Q: The target is a GAF domain-containing protein from Pseudomonadota, possibly just one domain of it, and the binder is a 91-residue minibinder.

Target: MTVLRDTAREIAGADGIAVVLREGEFCHYVAEDAIRPLWQGRRFRLKECLSGWAILNARSAVVPNVDTDPRLPAAAYRATSMRSVVMTPIGAPVPVAALGAYWCAWVEPGADTVQRLQALADLATAALDRLQAKPPEQIAS

Starting binder: MSKKIKKKVKKLEKLIKELFKINGSKIKVKYIKIYKNKKGDYVLEIEFDEDGEIEFQAKNKKELNFNLSGLLFVVKLLIKIQRIRKKRRKQ

Here is the predicted structure of the unmutated complex.
Amino acid sequence: MTVLRDTAREIAGADGIAVVLREGEFCHYVAEDAIRPLWQGRRFRLKECLSGWAILNARSAVVPNVDTDPRLPAAAYRATSMRSVVMTPIGAPVPVAALGAYWCAWVEPGADTVQRLQALADLATAALDRLQAKPPEQIAS
Amino acid sequence: MSKKIKKKVKKLEKLIKELFKINGSKIKVKYIKIYKNKKGDYVLEIEFDEDGEIEFQAKNKKELNFNLSGLLFVVKLLIKIQRIRKKRRKQ
Repeated sequence: MTVLRDTAREIAGADGIAVVLREGEFCHYVAEDAIRPLWQGRRFRLKECLSGWAILNARSAVVPNVDTDPRLPAAAYRATSMRSVVMTPIGAPVPVAALGAYWCAWVEPGADTVQRLQALADLATAALDRLQAKPPEQIAS
Repeated sequence: MSKKIKKKVKKLEKLIKELFKINGSKIKVKYIKIYKNKKGDYVLEIEFDEDGEIEFQAKNKKELNFNLSGLLFVVKLLIKIQRIRKKRRKQ
């Protein structure tokens, strides 16, 4: 199943999209759709990656230039073609995942783009609460 | 309602059923309905057979289409997450 690429990339106008799951003290890059490979399958420590920063702080991170942002491992990003990134957490009050959008150029993602990604992540958070976390009684009935 | 929106609603229903199947849930989607409320807002309603519903409101057709596309994305994401979690738990 081609699960994640068409809508988020279309909405964000990005060159890549990644979904990251929180697994204990690690971020697991479990899905991606990008014009070039990112990090699918890899794990990074929560405190050592941008998705982890977004999850731990429950805040979006907007990075116009990966070479100058101290919150991310510059070497890992240099190994990719990606130069700008927006990372938004999913799940509340304690995030359980993150959605990343990536660009091959140094862009300043506009307020519209950031707002659309935040809206998508907020929609994911609401749906996670309602579609997946429903009480077990409803599931067992 | 436009044919584009109707296609998205049908796809959404199919994906939600798949998610519940993966989760082992016996809950079924009773219907997905779009209507205008008295304020003129669009309401996307998902009704389940066990006394539950979810509603999403949109001020106009453009927002409604965005909500549908977002929900399609989110349900696909949840399906992916649940499949990974089931595989991952045993390792």

How does the starting design sit?

A: Every structure and outcome here is predicted; none comes from measurement. The binder's second helix lays Phe66, Leu71, Phe73, Val74, Leu77, Leu78 and Ile81 across a hydrophobic target surface that includes Ile11, Val19, Leu21, Leu120, Leu123 and Leu128. Alongside, the binder's third strand meets target Leu123 and Arg130, and its first helix reaches target Leu131.

Q: Binder Phe20, in the first helix, only grazes target Leu131. Is the F20M candidate worse at binding than the starting design?

A: No, it is predicted to be equivalent. Methionine grazes the same leucine, so one loose hydrophobic contact seems to replace another.

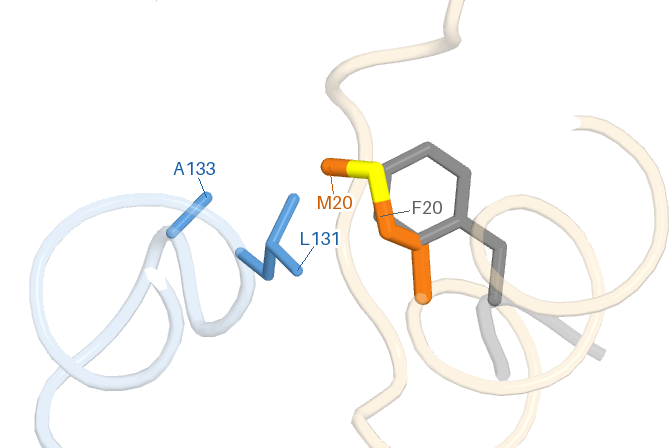
F20M beside target Leu131 and Ala133, with the old side chain gray, the new one orange and target residues blue. The close-ups each come from a single predicted structure, whose polar contacts are dashed; the discussion ignores those that don't recur across predictions.

Q: Binder Ile84, late in the second helix, rests against target Val30. Say whether I84Q raises binding.

A: It doesn't; predicted binding is flat. The polar glutamine hardly reaches that valine, suggesting the contact contributes little.

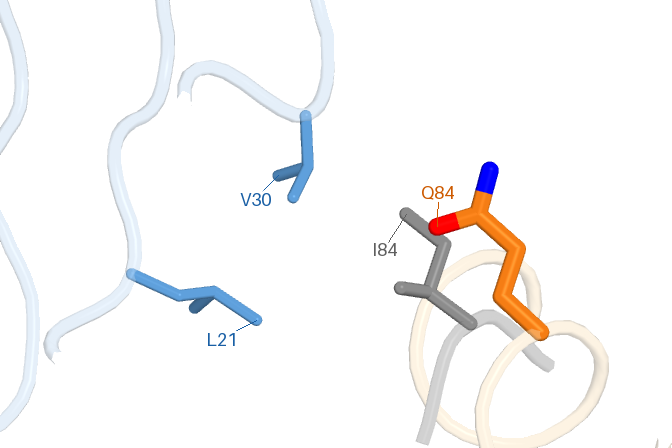
I84Q with target Leu21 and Val30.

Q: Further along that helix, binder Arg88 forms a salt bridge with target Glu23 but lies near target Arg43. I'm deciding whether to order R88K. Does it bind better or worse?

A: Neither; it is modelled as about the same. Lysine makes no lasting target contact. Losing both an attraction and a repulsion may roughly cancel out.

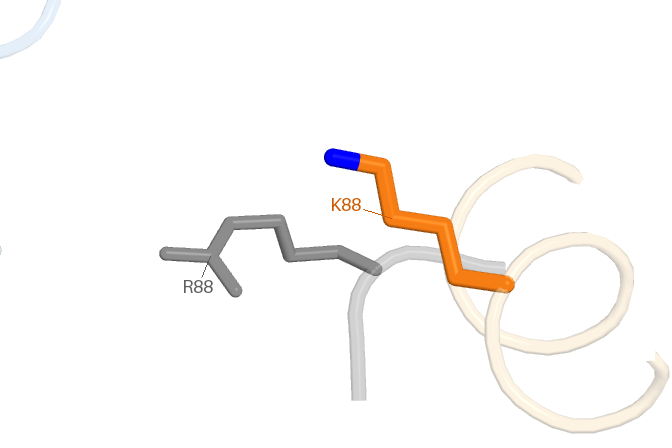
R88K, with the old binder overlaid on the new pose and no target residue near enough to draw.

Q: Binder Gln82, also in the second helix, touches and hydrogen-bonds to target Gln132. Is Q82S worth it?

A: Not for binding; no change is expected. The shorter serine loses the contact. Water may substitute readily for that hydrogen bond.

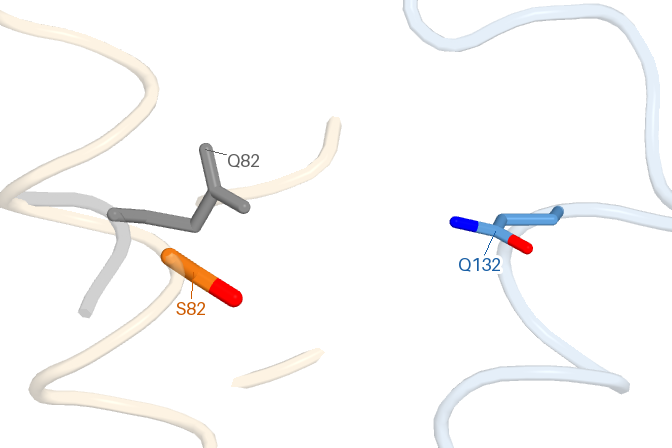
Q82S with target Gln132.

Q: Back to binder Ile84, against target Val30. Is I84L a gain or a loss?

A: Seemingly neither; the prediction is a wash. The pose shifts and leucine meets target Leu21 instead. With glutamine also tolerated, this position looks permissive.

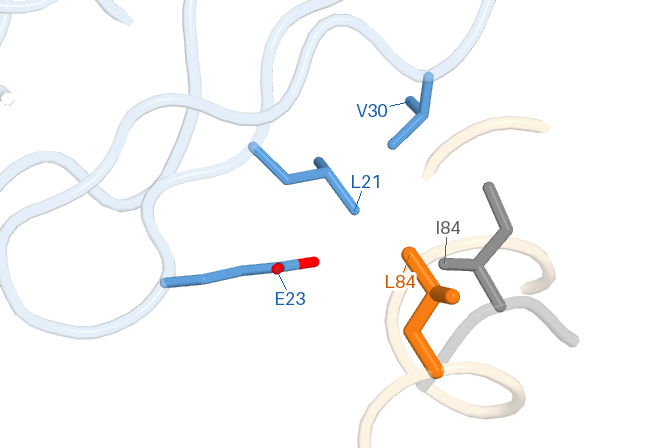
I84L with target Leu21, Glu23 and Val30.

Q: Binder Ser69, in the second helix, just brushes target Thr7. Is S69Y worse than the running best?

A: No, it is computed to be equivalent. Tyrosine lies against target Glu10. Binder Asp51 gains a backbone hydrogen bond to target Arg130, while binder Lys62 approaches the similarly charged target Arg116, perhaps offsetting any benefit.

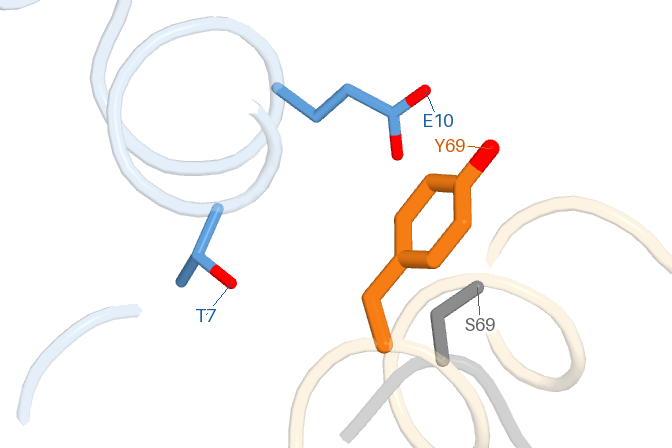
S69Y with target Thr7 and Glu10.

Q: Binder Glu50 sits in a loop with no persistent target contact. Say whether E50Y raises binding.

A: It doesn't; predicted binding stays level, and the starting design remains the running best. The ring reaches target Pro135, but this stretch near the target's end may be too mobile to offer much grip.

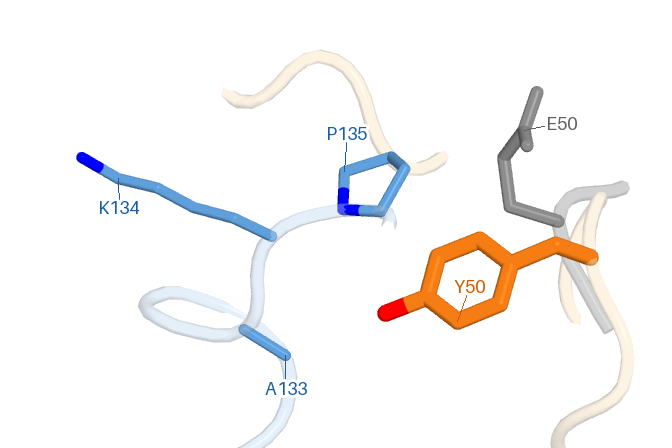
E50Y with target Ala133, Lys134 and Pro135, the old binder overlaid on the new pose.

Q: F20Y adds a hydroxyl to the binder ring that skims target Leu131. If I order it, should I expect better or worse binding?

A: Better; predicted binding improves, and this becomes the running best. Tyr20 nestles against target Leu131 and hydrogen-bonds to its backbone. The pose shifts, adding a backbone hydrogen bond between binder Glu55 and target Arg130, and a bond from binder Ser69 to the backbone of target Arg5. The hydroxyl probably supplies an anchor that neither phenylalanine nor methionine can.

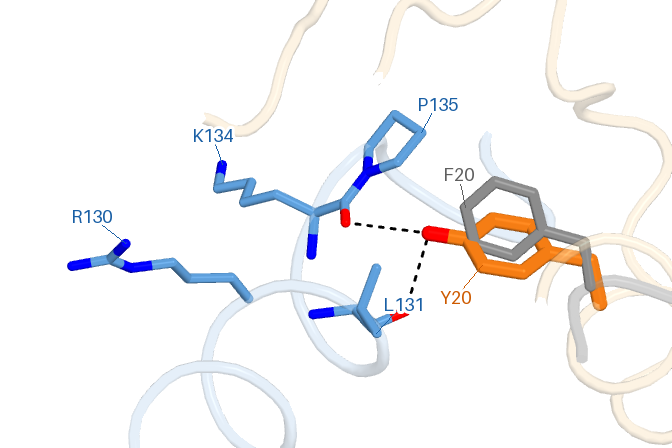
F20Y with target Arg130, Leu131, Lys134 and Pro135.

Q: Binder Leu78, in the second helix, now contacts target Ala127, Leu128 and Leu131. I'm thinking about L78M. Worth it?

A: Probably, yes. A gain is predicted, so Met78 joins Tyr20 in the running best. It keeps both target leucines and trades Ala127 for Gln132, although binder Ser69 loses its new bond. A flexible, unbranched chain may follow this target helix more closely.

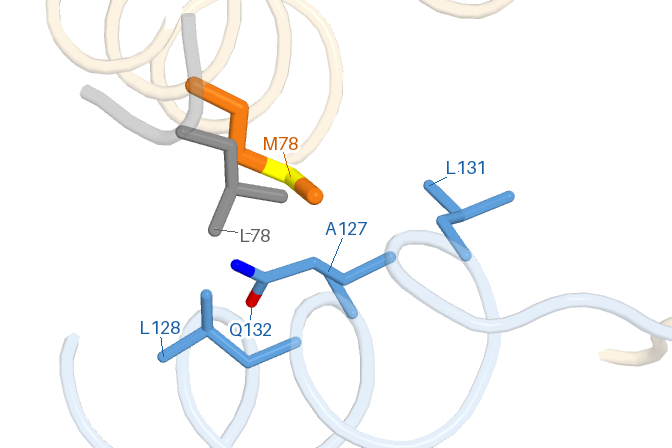
L78M with target Ala127, Leu128, Leu131 and Gln132.

Q: In the same binder helix, Leu71 touches target Leu123, and Phe73 touches target Val3, Leu4 and Leu120. Are L71F and F73W together a gain or a loss?

A: Seemingly a large loss, and the pair is dropped. The prediction finds no reliable placement for the binder. Extra bulk may overcrowd the interface's center, but neither mutation can be blamed individually.

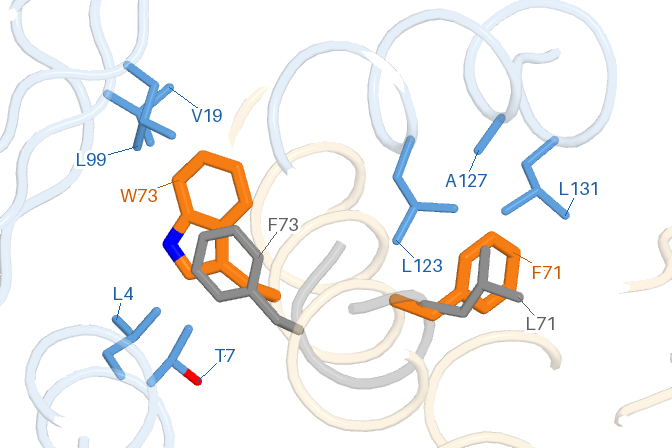
L71F and F73W with target residues including Leu4, Val19, Leu99 and Leu123.

Q: Binder Glu55, in the third strand, has that backbone hydrogen bond to target Arg130. Is E55G worse than the running best?

A: Yes, it is predicted to be far worse, and the binder's position becomes uncertain. Glycine can still form backbone bonds, so its flexibility is the likelier problem: it may loosen the strand that presents them.

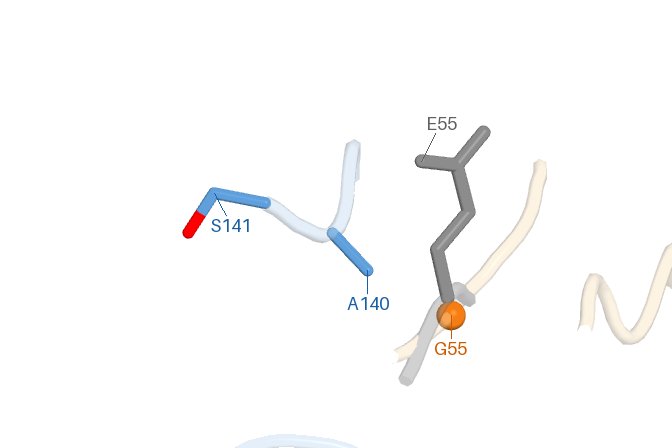
E55G overlaid on the earlier design's pose, with target Ala140 and Ser141.

Q: Binder Phe66, early in the second helix, sits among target Ile11, Ala119 and Leu120. Say whether F66W raises binding.

A: It doesn't; it lowers predicted binding sharply. Tryptophan leaves those residues for target Arg116, the pose moves, and binder Tyr20 and Glu55 lose their hydrogen bonds to the target. The hollow is probably too small for the larger ring.

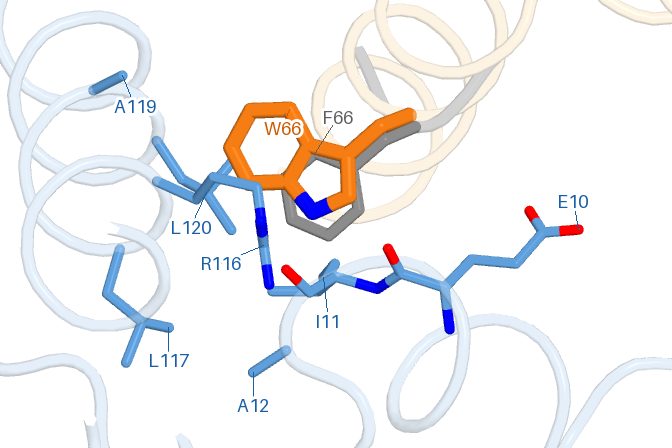
F66W with target residues including Ile11, Arg116, Ala119 and Leu120, the old binder overlaid on the new pose.

Q: Binder Leu77, midway along the second helix, leans on target Val19. Before I order L77W, is it better or worse?

A: Better; modelled binding improves, making this the running best. Tryptophan keeps target Val19 and also reaches Leu128. The pose shifts, and binder Lys4 and Lys8 form salt bridges with target Asp6. The gain could come from the broader contact, the new seating or both.

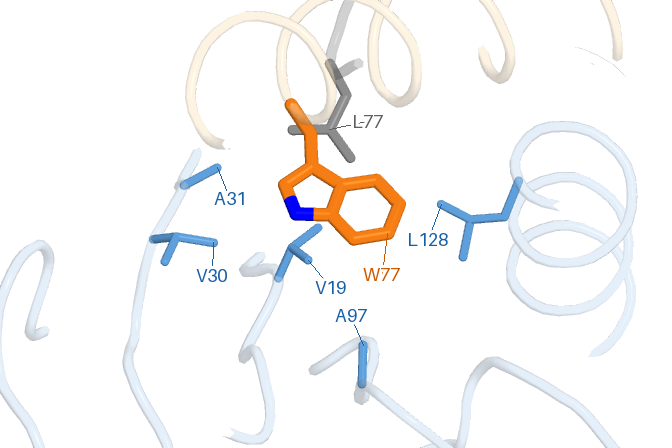
L77W with target Val19, Val30, Ala31, Ala97 and Leu128.

Q: In the binder's third strand, Glu53 has no regular target partner, while Ile54 lies against target Arg130 and Leu131. Are E53D and I54L worth making together?

A: Probably not; binding is predicted to fall steeply. Leu54 keeps the same partners and Asp53 gains a backbone hydrogen bond to target Arg130. However, the pose shifts, breaking binder Glu55's bond to that arginine and binder Lys4's salt bridge. Both replacements generally suit strands less well, which may disturb this edge, though their effects cannot be separated.

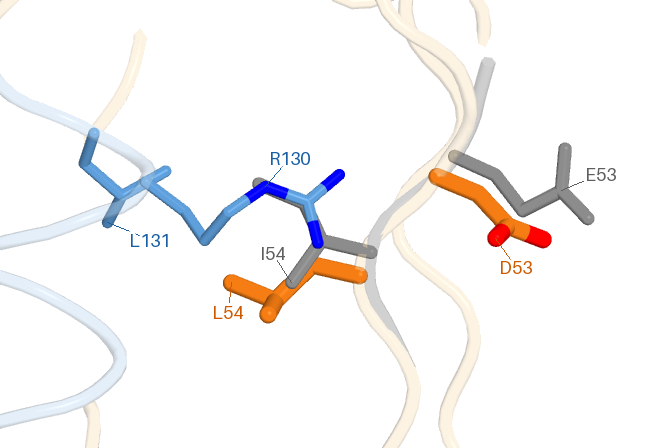
E53D and I54L with target Arg130 and Leu131, the old binder overlaid on the new pose.

Q: In the second helix, binder Asn67 scarcely touches target Leu123, and binder Trp77 spans target Val19 and Leu128. Is N67I with W77V a gain or a loss?

A: Seemingly a gain in the prediction, and both enter the running best. Ile67 still only brushes target Leu123, while Val77 meets target Val19 and Ala31. Binder Phe66 adds target Leu123, and binder Arg88 hydrogen-bonds to target His28. The helix may settle more snugly, but this candidate alone cannot show which mutation helps.

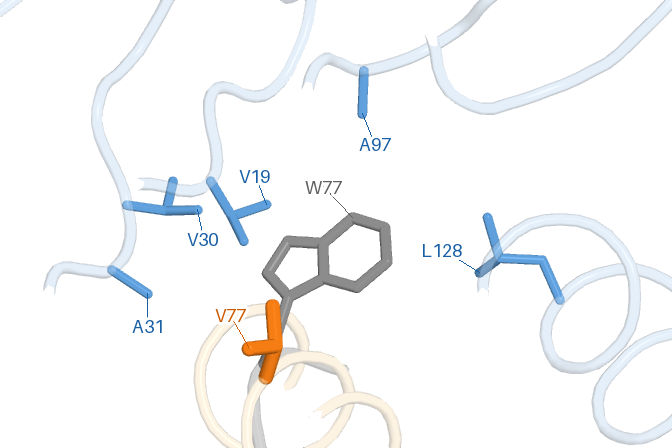
W77V with target Val19, Val30, Ala31, Ala97 and Leu128.

Q: V77W keeps Ile67 and restores tryptophan where binder Val77 touches target Val19 and Ala31. Is it worse than the running best?

A: Yes, it is predicted to be worse, so valine stays. Tryptophan again trades target Ala31 for Leu128. With Ile67 present, valine therefore earns its place. Yet tryptophan beat leucine earlier, so size alone is no explanation. Shape and helix seating may matter, but the contacts don't settle it.

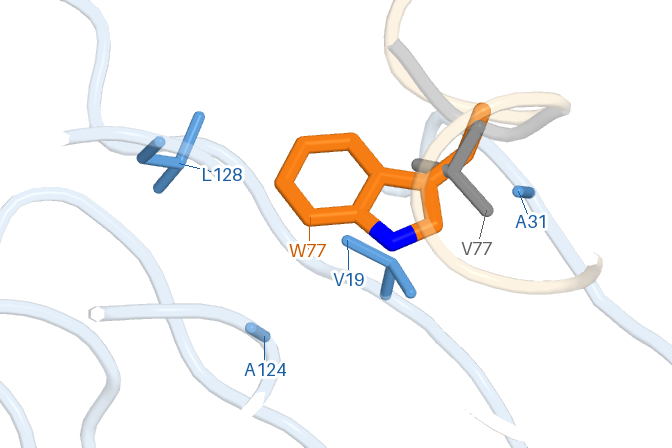
V77W with target Val19, Ala31, Ala124 and Leu128.

Q: Binder Met78 lies along target Leu128, Leu131 and Gln132. Say whether M78F raises binding.

A: It doesn't; predicted binding drops heavily. Phenylalanine contacts target Ala127 and Leu128 but gives up Leu131 and Gln132. The pose changes, and binder Lys4 and Lys8 lose their salt bridges to target Asp6. A rigid ring probably cannot follow this surface as methionine does, and like leucine it misses the glutamine.

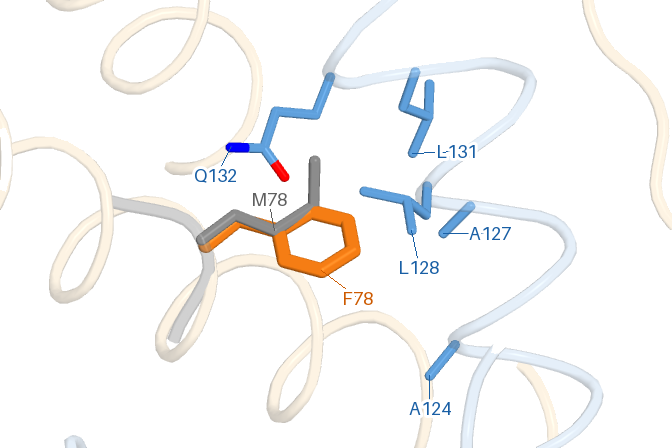
M78F with target Ala124, Ala127, Leu128, Leu131 and Gln132.

Q: Which design comes out best overall?

A: The one carrying F20Y, N67I, L77V and L78M. It is predicted to bind far better than the start, with a confidently modelled interface.

Final binder: MSKKIKKKVKKLEKLIKELYKINGSKIKVKYIKIYKNKKGDYVLEIEFDEDGEIEFQAKNKKELNFILSGLLFVVKVMIKIQRIRKKRRKQ

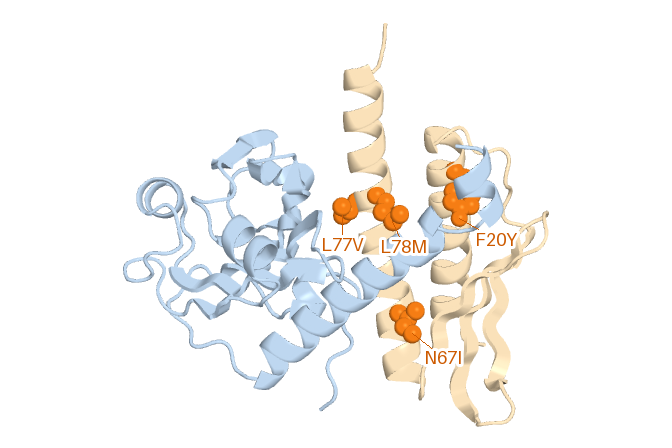
The final complex, with the target pale blue, the binder pale orange and side chains that differ from the start as orange spheres.

Q: What does this target want from a binder?

A: The predictions favor a closely fitted hydrophobic helix. Binder Phe66 fills the hollow by target Ile11 and Leu120, Leu71 meets target Leu123, and Phe73 covers target Val19, Leu99 and Leu120. They favor compact valine at binder position 77, at least alongside Ile67, and flexible methionine at 78 against target Leu128, Leu131 and Gln132.

Beside the helix, they favor tyrosine at binder position 20, bonding to the backbone of target Leu131, and an undisturbed third strand, with binder Ile54 and Glu55 against target Arg130. Binder Lys4 and Lys8 pair with target Asp6, though neither is tested directly. Binder positions 50, 69, 82, 84 and 88 tolerate the replacements tried without predicted gain.

They argue against tryptophan at binder position 66, phenylalanine at 78, glycine at 55, enlarging 71 and 73 together, and combining E53D with I54L.